# Shaping a minibinder against a Bacteroidota metalloprotease

The target was a metalloprotease from Bacteroidota, possibly a single domain of the full protein, with this sequence: MKKHIFLSLFLLCVTYSLTFSQNGLFHRYTDSTLLVRDANVVRLKYQIRIAQKLGNILPKAKAILNTSPYLVYWDHELSTINLPLWAQVIEPQKAFFTELNKSKSKGEEMFGLFFNGFYIIHELGHGTDAYLTKKANRKYLDFYEGEYLANQIAIAYWQEAGYEKELQKCYQYALKFTKQLPNPVPKGEDPLKFFNTNYDELSKDPFKYGYYQFKQFVEIYENRKTLHLDDLLK

The starting design was a minibinder of 72 residues: MLRLKDSLDENGLYQRRVETPDGSLELLVEILLEEGKPPKEKVTSKADTEKQQAFINFIVDSLKEIFGVKDE

In silico complex, binder last:
Amino acid sequence: MKKHIFLSLFLLCVTYSLTFSQNGLFHRYTDSTLLVRDANVVRLKYQIRIAQKLGNILPKAKAILNTSPYLVYWDHELSTINLPLWAQVIEPQKAFFTELNKSKSKGEEMFGLFFNGFYIIHELGHGTDAYLTKKANRKYLDFYEGEYLANQIAIAYWQEAGYEKELQKCYQYALKFTKQLPNPVPKGEDPLKFFNTNYDELSKDPFKYGYYQFKQFVEIYENRKTLHLDDLLK
Amino acid sequence: MLRLKDSLDENGLYQRRVETPDGSLELLVEILLEEGKPPKEKVTSKADTEKQQAFINFIVDSLKEIFGVKDE
């Protein structure tokens, strides 16, 4: 009797945990309404945090569901964070994640960590960069520096907000892939110049673009102890 | 520095708290999300300046939009 009661409580906890973990930041969402709601809650948290530093309310921003073809991006004209739902991802893109990880479950985990978590703030970082460039007289950044700043803002924000465990999981995936994927930069070429010169072509190749994104993540994460969000907003 | 907390509990109660250390700005937004019912909102706030009040209004309006609270 006592053993059956304990087992029943354990099973209830496990069942609840499995159900809840499928719809939360840094996890693969199955419910588009919850994804959009949660993304906009964290978007608002970000806007409050940035307003604290800048003394002004940032211009509008909104997270929306828009899976194809880019999975995730910042639309400057509409001021939207465009986010993907796994169920809507086309099969060649799903295959990228599962084949890269040699595991369906690891591919789905990677998708959740970056595309339903980390990149929410990365894309907001592009919006913040645009604001600082225009309204606060910040210097213009090239493509490489713009992506680097977006990754810095995202890592700085997420660690300040208490998501260090989720960032560490992101780091483990990013580190693995930068070691496994070939460096797309031709020997002897400057990586920054190559990225800036070839951005349009690189952004269409998920292996080459992913290499650059994950290499930036790894570099920034490994130096995160000196990374402070306020310093990035100057 | 603002003190910021939020939560959504198992009963569907969302809470957002925003406070300055000196107490010049205080905000608590509570939104109850019950299945099959319109969201219910309660706002408790204090602002010493018009700029602080505008900040509170921005947060409250944003949360109402996010959670689907309708003005009546």
């Amino acid at each position: 009797m006592k053993k059956h009661i304990f087992l029943s409580l354990f099973l209830l906890c496990v069942t609840y945990s499995l159900t809840f973990s499928q719809n939360g930041l840094f996890h693969r969402y199955t419910d588009s309404t919850l994804l959009v709601r949660d993304a906009n809650v964290v978007r608002l948290k970000y806007q409050i945090r940035i307003a604290q530093k800048l003394g002004n309310i940032l211009p509008k921003a909104k997270a929306i569901l828009n899976t194809s073809p880019y999975l995730v991006y910042w639309d400057h004209e509409l001021s939207t964070i465009n986010l993907p739902l796994w169920a809507q991802v086309i099969e060649p893109q799903k295959a990228f994640f599962t084949e890269l990880n040699k595991s369906k479950s690891k591919g789905e985990e990677m998708f959740g960590l970056f595309f339903n978590g980390f990149y929410i703030i990365h894309e907001l970082g592009h919006g913040t960069d645009a604001y600082l460039t225009k309204k606060a007289n910040r210097k213009y950044l090239d493509f490489y520096e713009g992506e680097y700043l977006a990754n810095q803002i995202a890592i700085a924000y997420w660690q300040e907000a208490g998501y260090e465990k989720e960032l560490q999981k992101c780091y483990q995936y990013a580190l693995k892939f930068t070691k496994q994927l070939p460096n797309p930069v031709p020997k002897g070429e400057d990586p920054l110049k190559f990225f800036n010169t070839n951005y349009d072509e690189l952004s269409k190749d998920p292996f080459k673009y992913g290499y650059y994104q994950f290499k930036q993540f790894v570099e920034i994460y490994e130096n995160r102890k000196t990374l402070h969000l306020d310093d990035l907003l100057k | 520095m603002l003190r910021l907390k939020d939560s959504l509990d198992e009963n569907g109660l969302y809470q957002r708290r925003v406070e300055t250390p000196d107490g010049s700005l205080e905000l608590l937004v509570e939104i109850l999300l019950e299945e099959g019912k319109p969201p219910k909102e309660k706002v408790t706030s204090k602002a010493d300046t018009e700029k602080q009040q505008a900040f509170i209004n921005f947060i409250v309006d944003s949360l109402k939009e996010i959670f689907g609270v309708k003005d009546e």

The site lay mainly along a helical stretch of the target from Arg37 to Gln52. There Val41, Leu44, Ile48 and Ala51 formed a nonpolar strip, bordered by polar residues and by the positive charges of Arg37, Arg43 and Lys45. A target loop around Asn56 and a strand carrying Lys62 completed the surface.

The binder laid its helix against the strip through Phe55, Phe58, Ile59, Ser62, Leu63, Ile66 and Phe67, while its first two strands and a loop near its amino terminus also met the target. Each step made one mutation in the working design, meaning the best binder so far, and was judged against it. All structures and effects on binding described here were computed rather than measured, and they may be mistaken.

## 1. Valine in place of Leu2

Valine in place of Leu2 was neither favored nor disfavored by the calculation. In the binder's opening loop, leucine had rested against target Gln52, and the shorter valine did the same, while binder Leu4 gained a contact with target Lys45. The loop apparently did not need the full length of leucine. The working design kept Leu2.

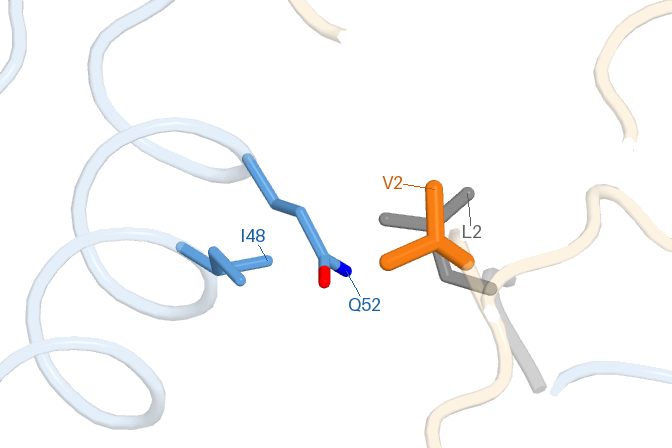
Valine in place of Leu2 near target Ile48 and Gln52, with the old binder laid onto the new pose, the old side chain gray, the new one orange and the target's residues blue. Each close-up shows one of several predicted models, with close polar atoms joined by dashes; a bond that most other predictions lack is treated as absent in the text.

## 2. Asparagine in place of Ser62

Asparagine in place of Ser62 was favored by the calculation. Serine, on the binder's helix, had lain against target Leu44. Asparagine preserved that contact and added a hydrogen bond to target Arg43. Its amide reaches farther than a serine hydroxyl and offers an oxygen to arginine's donors, which probably suited this border between nonpolar and charged surface. Asn62 entered the working design.

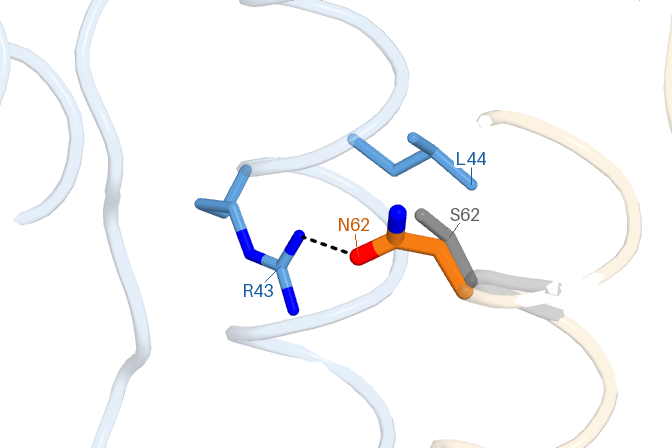
Asparagine in place of Ser62, with target Arg43 and Leu44.

## 3. Glutamine in place of Phe55

With glutamine in place of Phe55, the design was strongly disfavored. The ring had extended from the binder's helix to cover target Ile48 and Ala51. The variant could not be placed reliably on the target, so its contacts were unknown, but a polar amide was presumably a poor cover for these nonpolar side chains. Phe55 stayed.

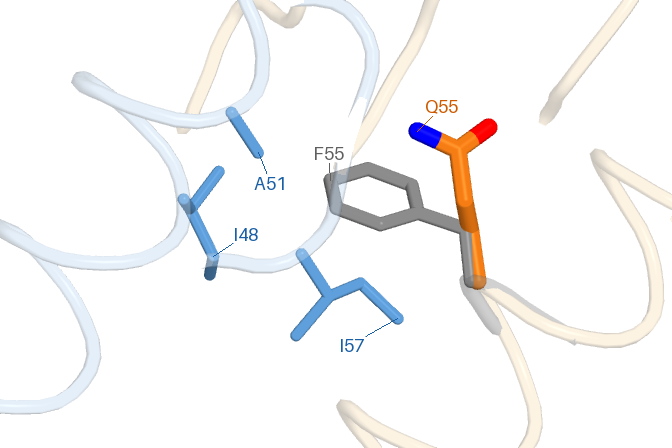
Glutamine in place of Phe55, laid onto the earlier design's pose, with target Ile48, Ala51 and Ile57.

## 4. Serine in place of Leu63

Serine in place of Leu63 was heavily disfavored by the calculation. This helix leucine had nestled against target Leu44, which serine only grazed. The interface also shifted elsewhere. Binder Phe58 lost target Gln47, binder Leu4 met target Lys45, and binder Arg16 moved away from that lysine's charge to touch target Leu44 and hydrogen-bond to the backbone of target Val41. The new contacts seemingly could not repay the loss of hydrophobic packing, and Leu63 was retained.

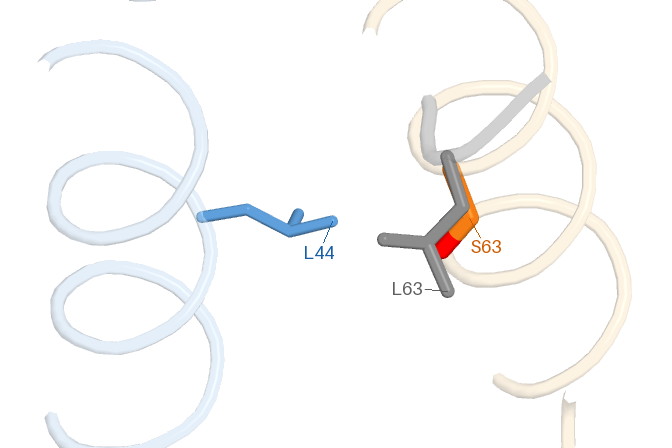
Serine in place of Leu63, beside target Leu44.

## 5. Isoleucine in place of Phe55

When isoleucine was put in place of Phe55, the calculation disfavored it. The packing against target Ile48 and Ala51 disappeared, leaving only a faint contact with target Asn56. Isoleucine is hydrophobic, but shorter than phenylalanine and branched near the backbone. Together with step 3, this suggested that the position needed reach and shape as well as nonpolar character. The mutation was dropped.

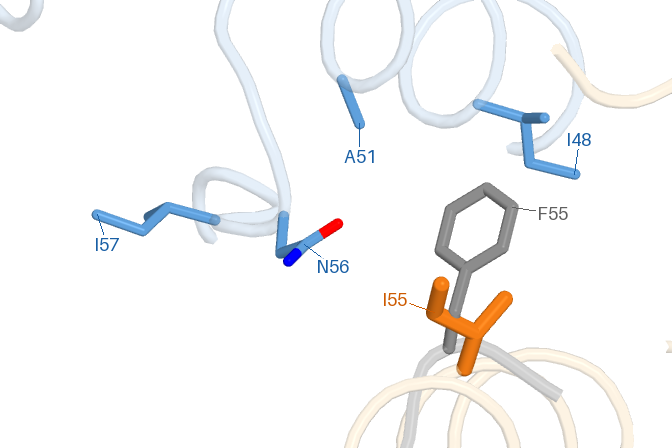
Isoleucine in place of Phe55, with target Ile48, Ala51, Asn56 and Ile57.

## 6. Tyrosine in place of Ile59

Tyrosine in place of Ile59 proved strongly disfavored. Isoleucine had sat against target Ile48 from the middle of the binder's helical face. No dependable bound arrangement emerged for the variant, so no new contacts could explain the result. A large ring with a polar tip may simply not have fitted between the two helices. The working design kept Ile59.

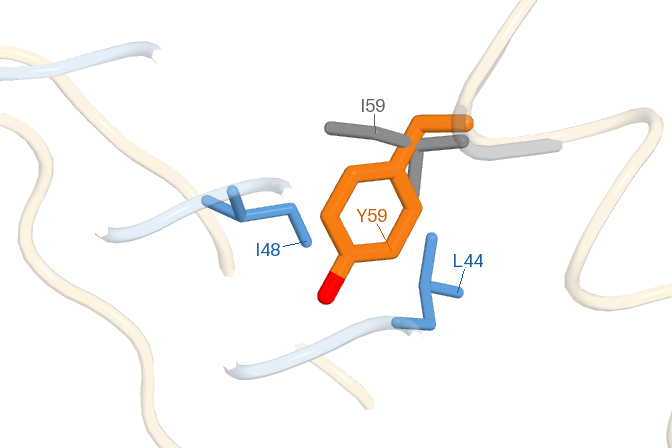
Tyrosine in place of Ile59, laid onto the earlier design's pose, with target Leu44 and Ile48.

## 7. Methionine in place of Arg16

Methionine in place of Arg16 was strongly favored by the calculation. Arginine, on the binder's second strand, had leaned on target Lys45, bringing positive charges close together. Methionine kept the packing without the charge, and binder Leu4 also came against that lysine.

Relief of repulsion was the likeliest reason, since the same Leu4 contact had appeared in step 1 without benefit. A flexible, neutral side chain can lie comfortably along the hydrocarbon stem of a lysine. Met16 joined Asn62 in the working design.

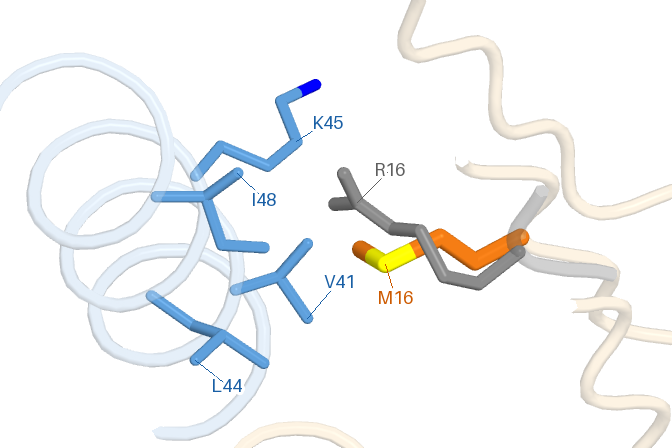
Methionine in place of Arg16, with target Val41, Leu44, Lys45 and Ile48.

## 8. Serine in place of Lys51

Serine in place of Lys51 left the calculation indifferent. This lysine, early in the binder's helix, had hydrogen-bonded to the backbone of target Gly55 in the starting model, but by now it only brushed target Asn56. Serine formed a hydrogen bond to Asn56. At the rim of an interface such a bond competes with water, which may explain why it brought no clear gain. Lys51 remained.

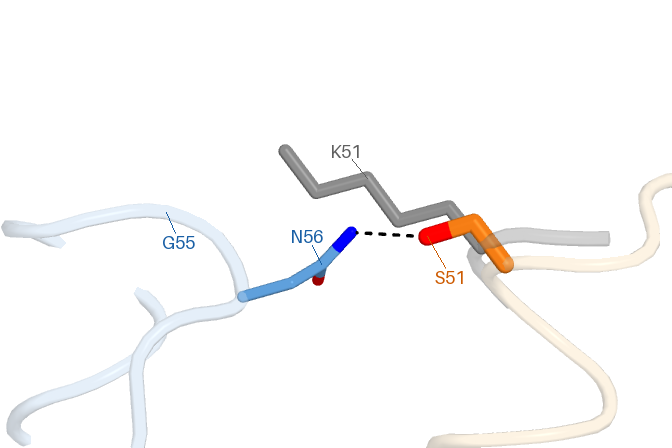
Serine in place of Lys51, near target Gly55 and Asn56.

## 9. Threonine in place of Lys51

Threonine in place of Lys51 came out about level with the working design. Like lysine, it made only glancing contact with target Asn56. With a long charged residue and two small hydroxyl residues faring alike, this position appeared to contribute little. The mutation was not carried forward.

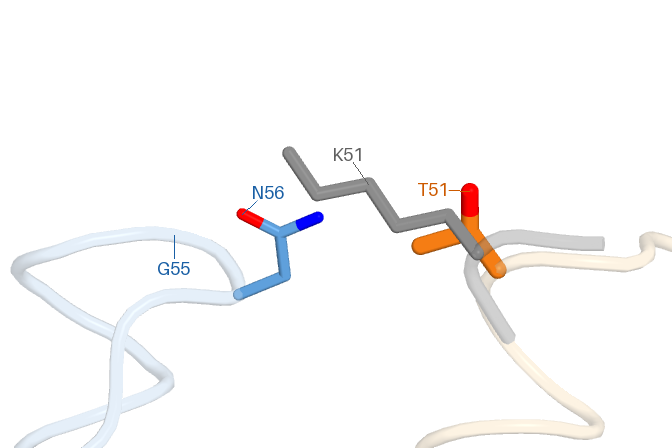
Threonine in place of Lys51, near target Gly55 and Asn56.

## 10. Tryptophan in place of Asn62

Tryptophan in place of Asn62 was sharply disfavored by the calculation. The indole still met target Leu44, but the hydrogen bond to target Arg43 was gone, and binder Phe58 lost its own contact with Leu44. The bulky ring probably disturbed its neighbor one helical turn away, besides removing a useful polar partner. Asn62 was kept.

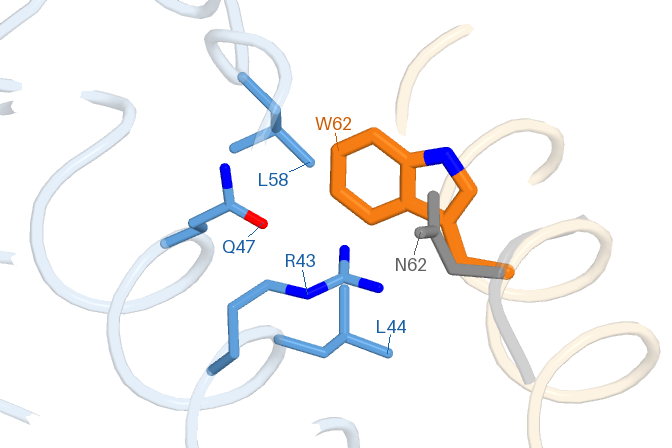
Tryptophan in place of Asn62, with target Arg43, Leu44, Gln47 and Leu58.

## 11. Glutamine in place of Phe67

With glutamine in place of Phe67, the design was disfavored. At the far end of the binder's helix, phenylalanine had spanned target Arg37 and Val41, whereas glutamine reached only Arg37. Taking the ring off the nonpolar valine was the probable cost. Phe67 stayed in the working design.

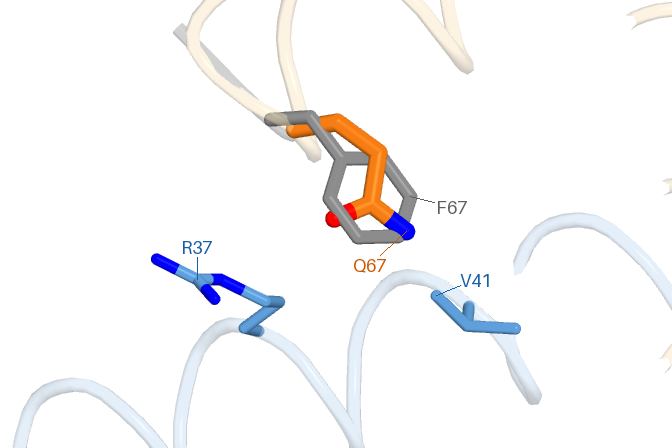
Glutamine in place of Phe67, with target Arg37 and Val41.

## 12. Valine in place of Phe58

For valine in place of Phe58, the calculation showed no clear preference. Phenylalanine had reached from the binder's helix to target Leu44, while valine touched target Leu58 instead. Binder Leu2 also lost both its packing and its backbone hydrogen bond with target Gln52. Either the lost contacts mattered little or the new one offset them, and the structures did not settle which. Phe58 was retained.

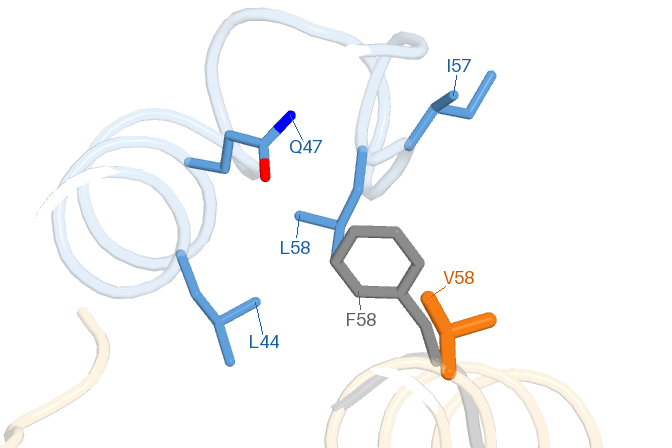
Valine in place of binder Phe58, with target Leu44, Gln47, Ile57 and Leu58.

## 13. Tyrosine in place of Asp6

Tyrosine in place of Asp6 was disfavored by a wide margin. Aspartate, on the binder's first strand, had lain against target Lys45 and formed a salt bridge with it. Tyrosine still touched the lysine and also reached target Val41, but offered no negative charge. The added packing apparently could not replace the ion pair, and the ring's bulk may have carried a further cost. Asp6 remained.

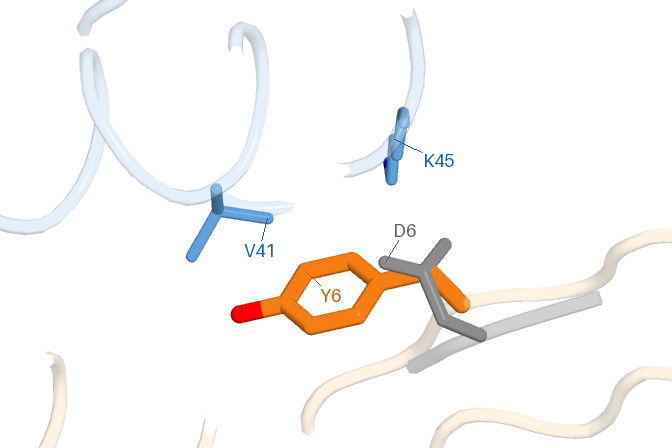
Tyrosine in place of Asp6, with target Val41 and Lys45.

## 14. Phenylalanine in place of Asn62

When phenylalanine stood in place of Asn62, the calculation strongly disfavored it. The ring contacted target Leu44 and Leu58 but gave up the hydrogen bond to target Arg43. Both aromatic residues tried here had fared poorly despite touching nonpolar surface, which pointed to a preference for a compact polar side chain. The working design kept Asn62.

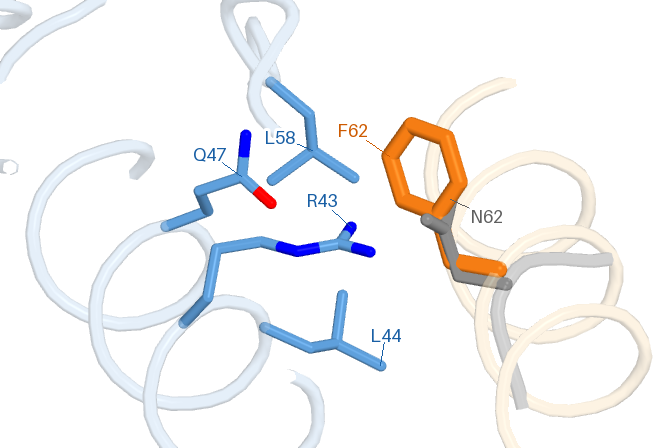
Phenylalanine in place of Asn62, with target Arg43, Leu44, Gln47 and Leu58.

## 15. Tyrosine in place of Leu2

Tyrosine in place of Leu2 was neither favored nor disfavored. It preserved leucine's packing and backbone hydrogen bond with target Gln52 and added a hydrogen bond to target Asn56. As in step 8, bonding to that loop residue made no clear difference, perhaps because water served it equally well. Leu2 stayed.

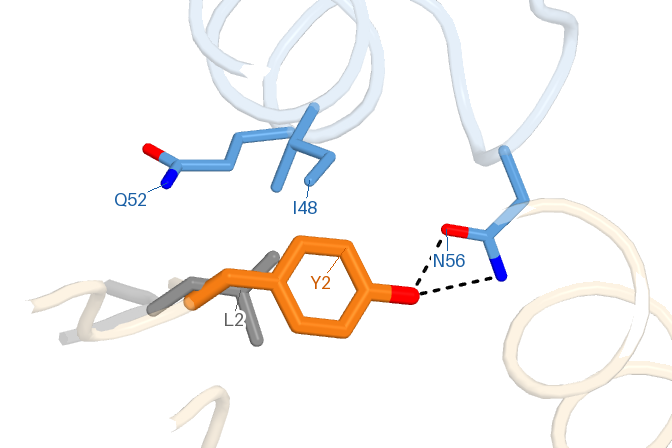
Tyrosine in place of Leu2, with target Ile48, Gln52 and Asn56.

## 16. Glutamine in place of Asp6

Glutamine in place of Asp6 was disfavored by the calculation. It still rested against target Lys45, but its neutral amide could not form the salt bridge. Both uncharged replacements had now lost ground, supporting the inference that the negative charge itself mattered. Asp6 was retained.

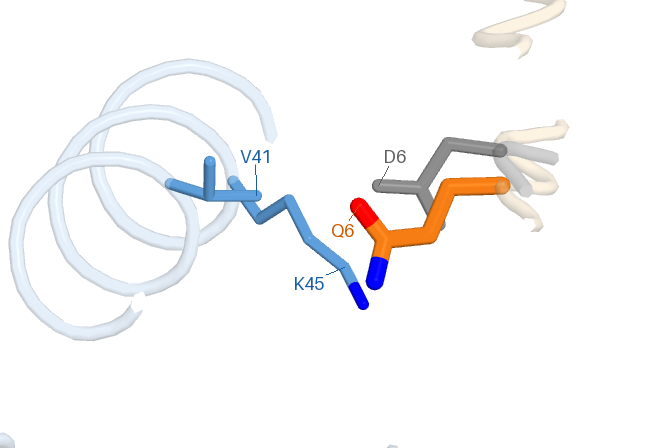
Glutamine in place of Asp6, with target Val41 and Lys45.

## The resulting design

The best design overall carried asparagine in place of Ser62 and methionine in place of Arg16. The calculation strongly favored it over the starting design, and its interface was predicted with confidence.

Final sequence: MLRLKDSLDENGLYQMRVETPDGSLELLVEILLEEGKPPKEKVTSKADTEKQQAFINFIVDNLKEIFGVKDE

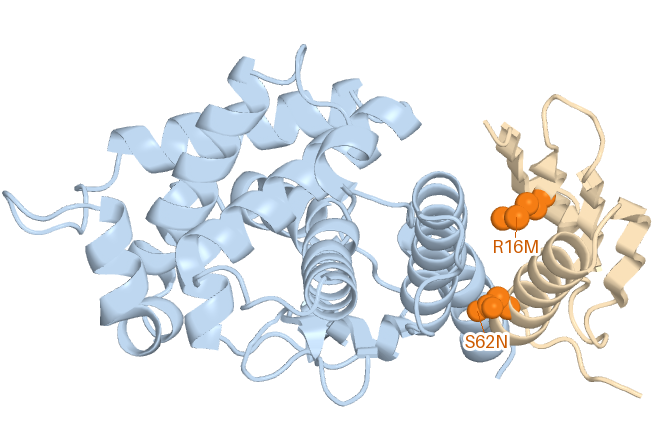
The whole final complex, with the target pale blue, the binder pale orange and the changed side chains, Met16 and Asn62, as orange spheres.

## What this target wanted from a binder

The predictions favored a helix with well-fitted hydrophobic side chains along the target's nonpolar strip. Binder Phe55 covered target Ile48 and Ala51, binder Ile59 met target Ile48, binder Leu63 met target Leu44, and binder Phe67 covered target Val41 and Arg37. Polar replacements at binder positions 55, 63 and 67 were disfavored, as were the shorter isoleucine at 55 and the larger tyrosine at 59. Binder Ile66 and Tyr14 also lay on the strip, and binder Glu65 paired with target Lys62, but their contributions were not tested.

Beside the strip, the predictions favored partners suited to the target's positive charges. These were a negative side chain at binder position 6 and a neutral, flexible one at 16, both facing target Lys45, and a compact hydrogen-bond acceptor at binder position 62 for target Arg43. Binder positions 2, 51 and 58 tolerated the changes tried, and extra hydrogen bonds to target Asn56 brought no clear gain. For predicted binding, the things to avoid were lost coverage of the strip at binder positions 55, 63 and 67, a positive charge at 16, an uncharged residue at 6, and aromatic bulk at 59 or 62.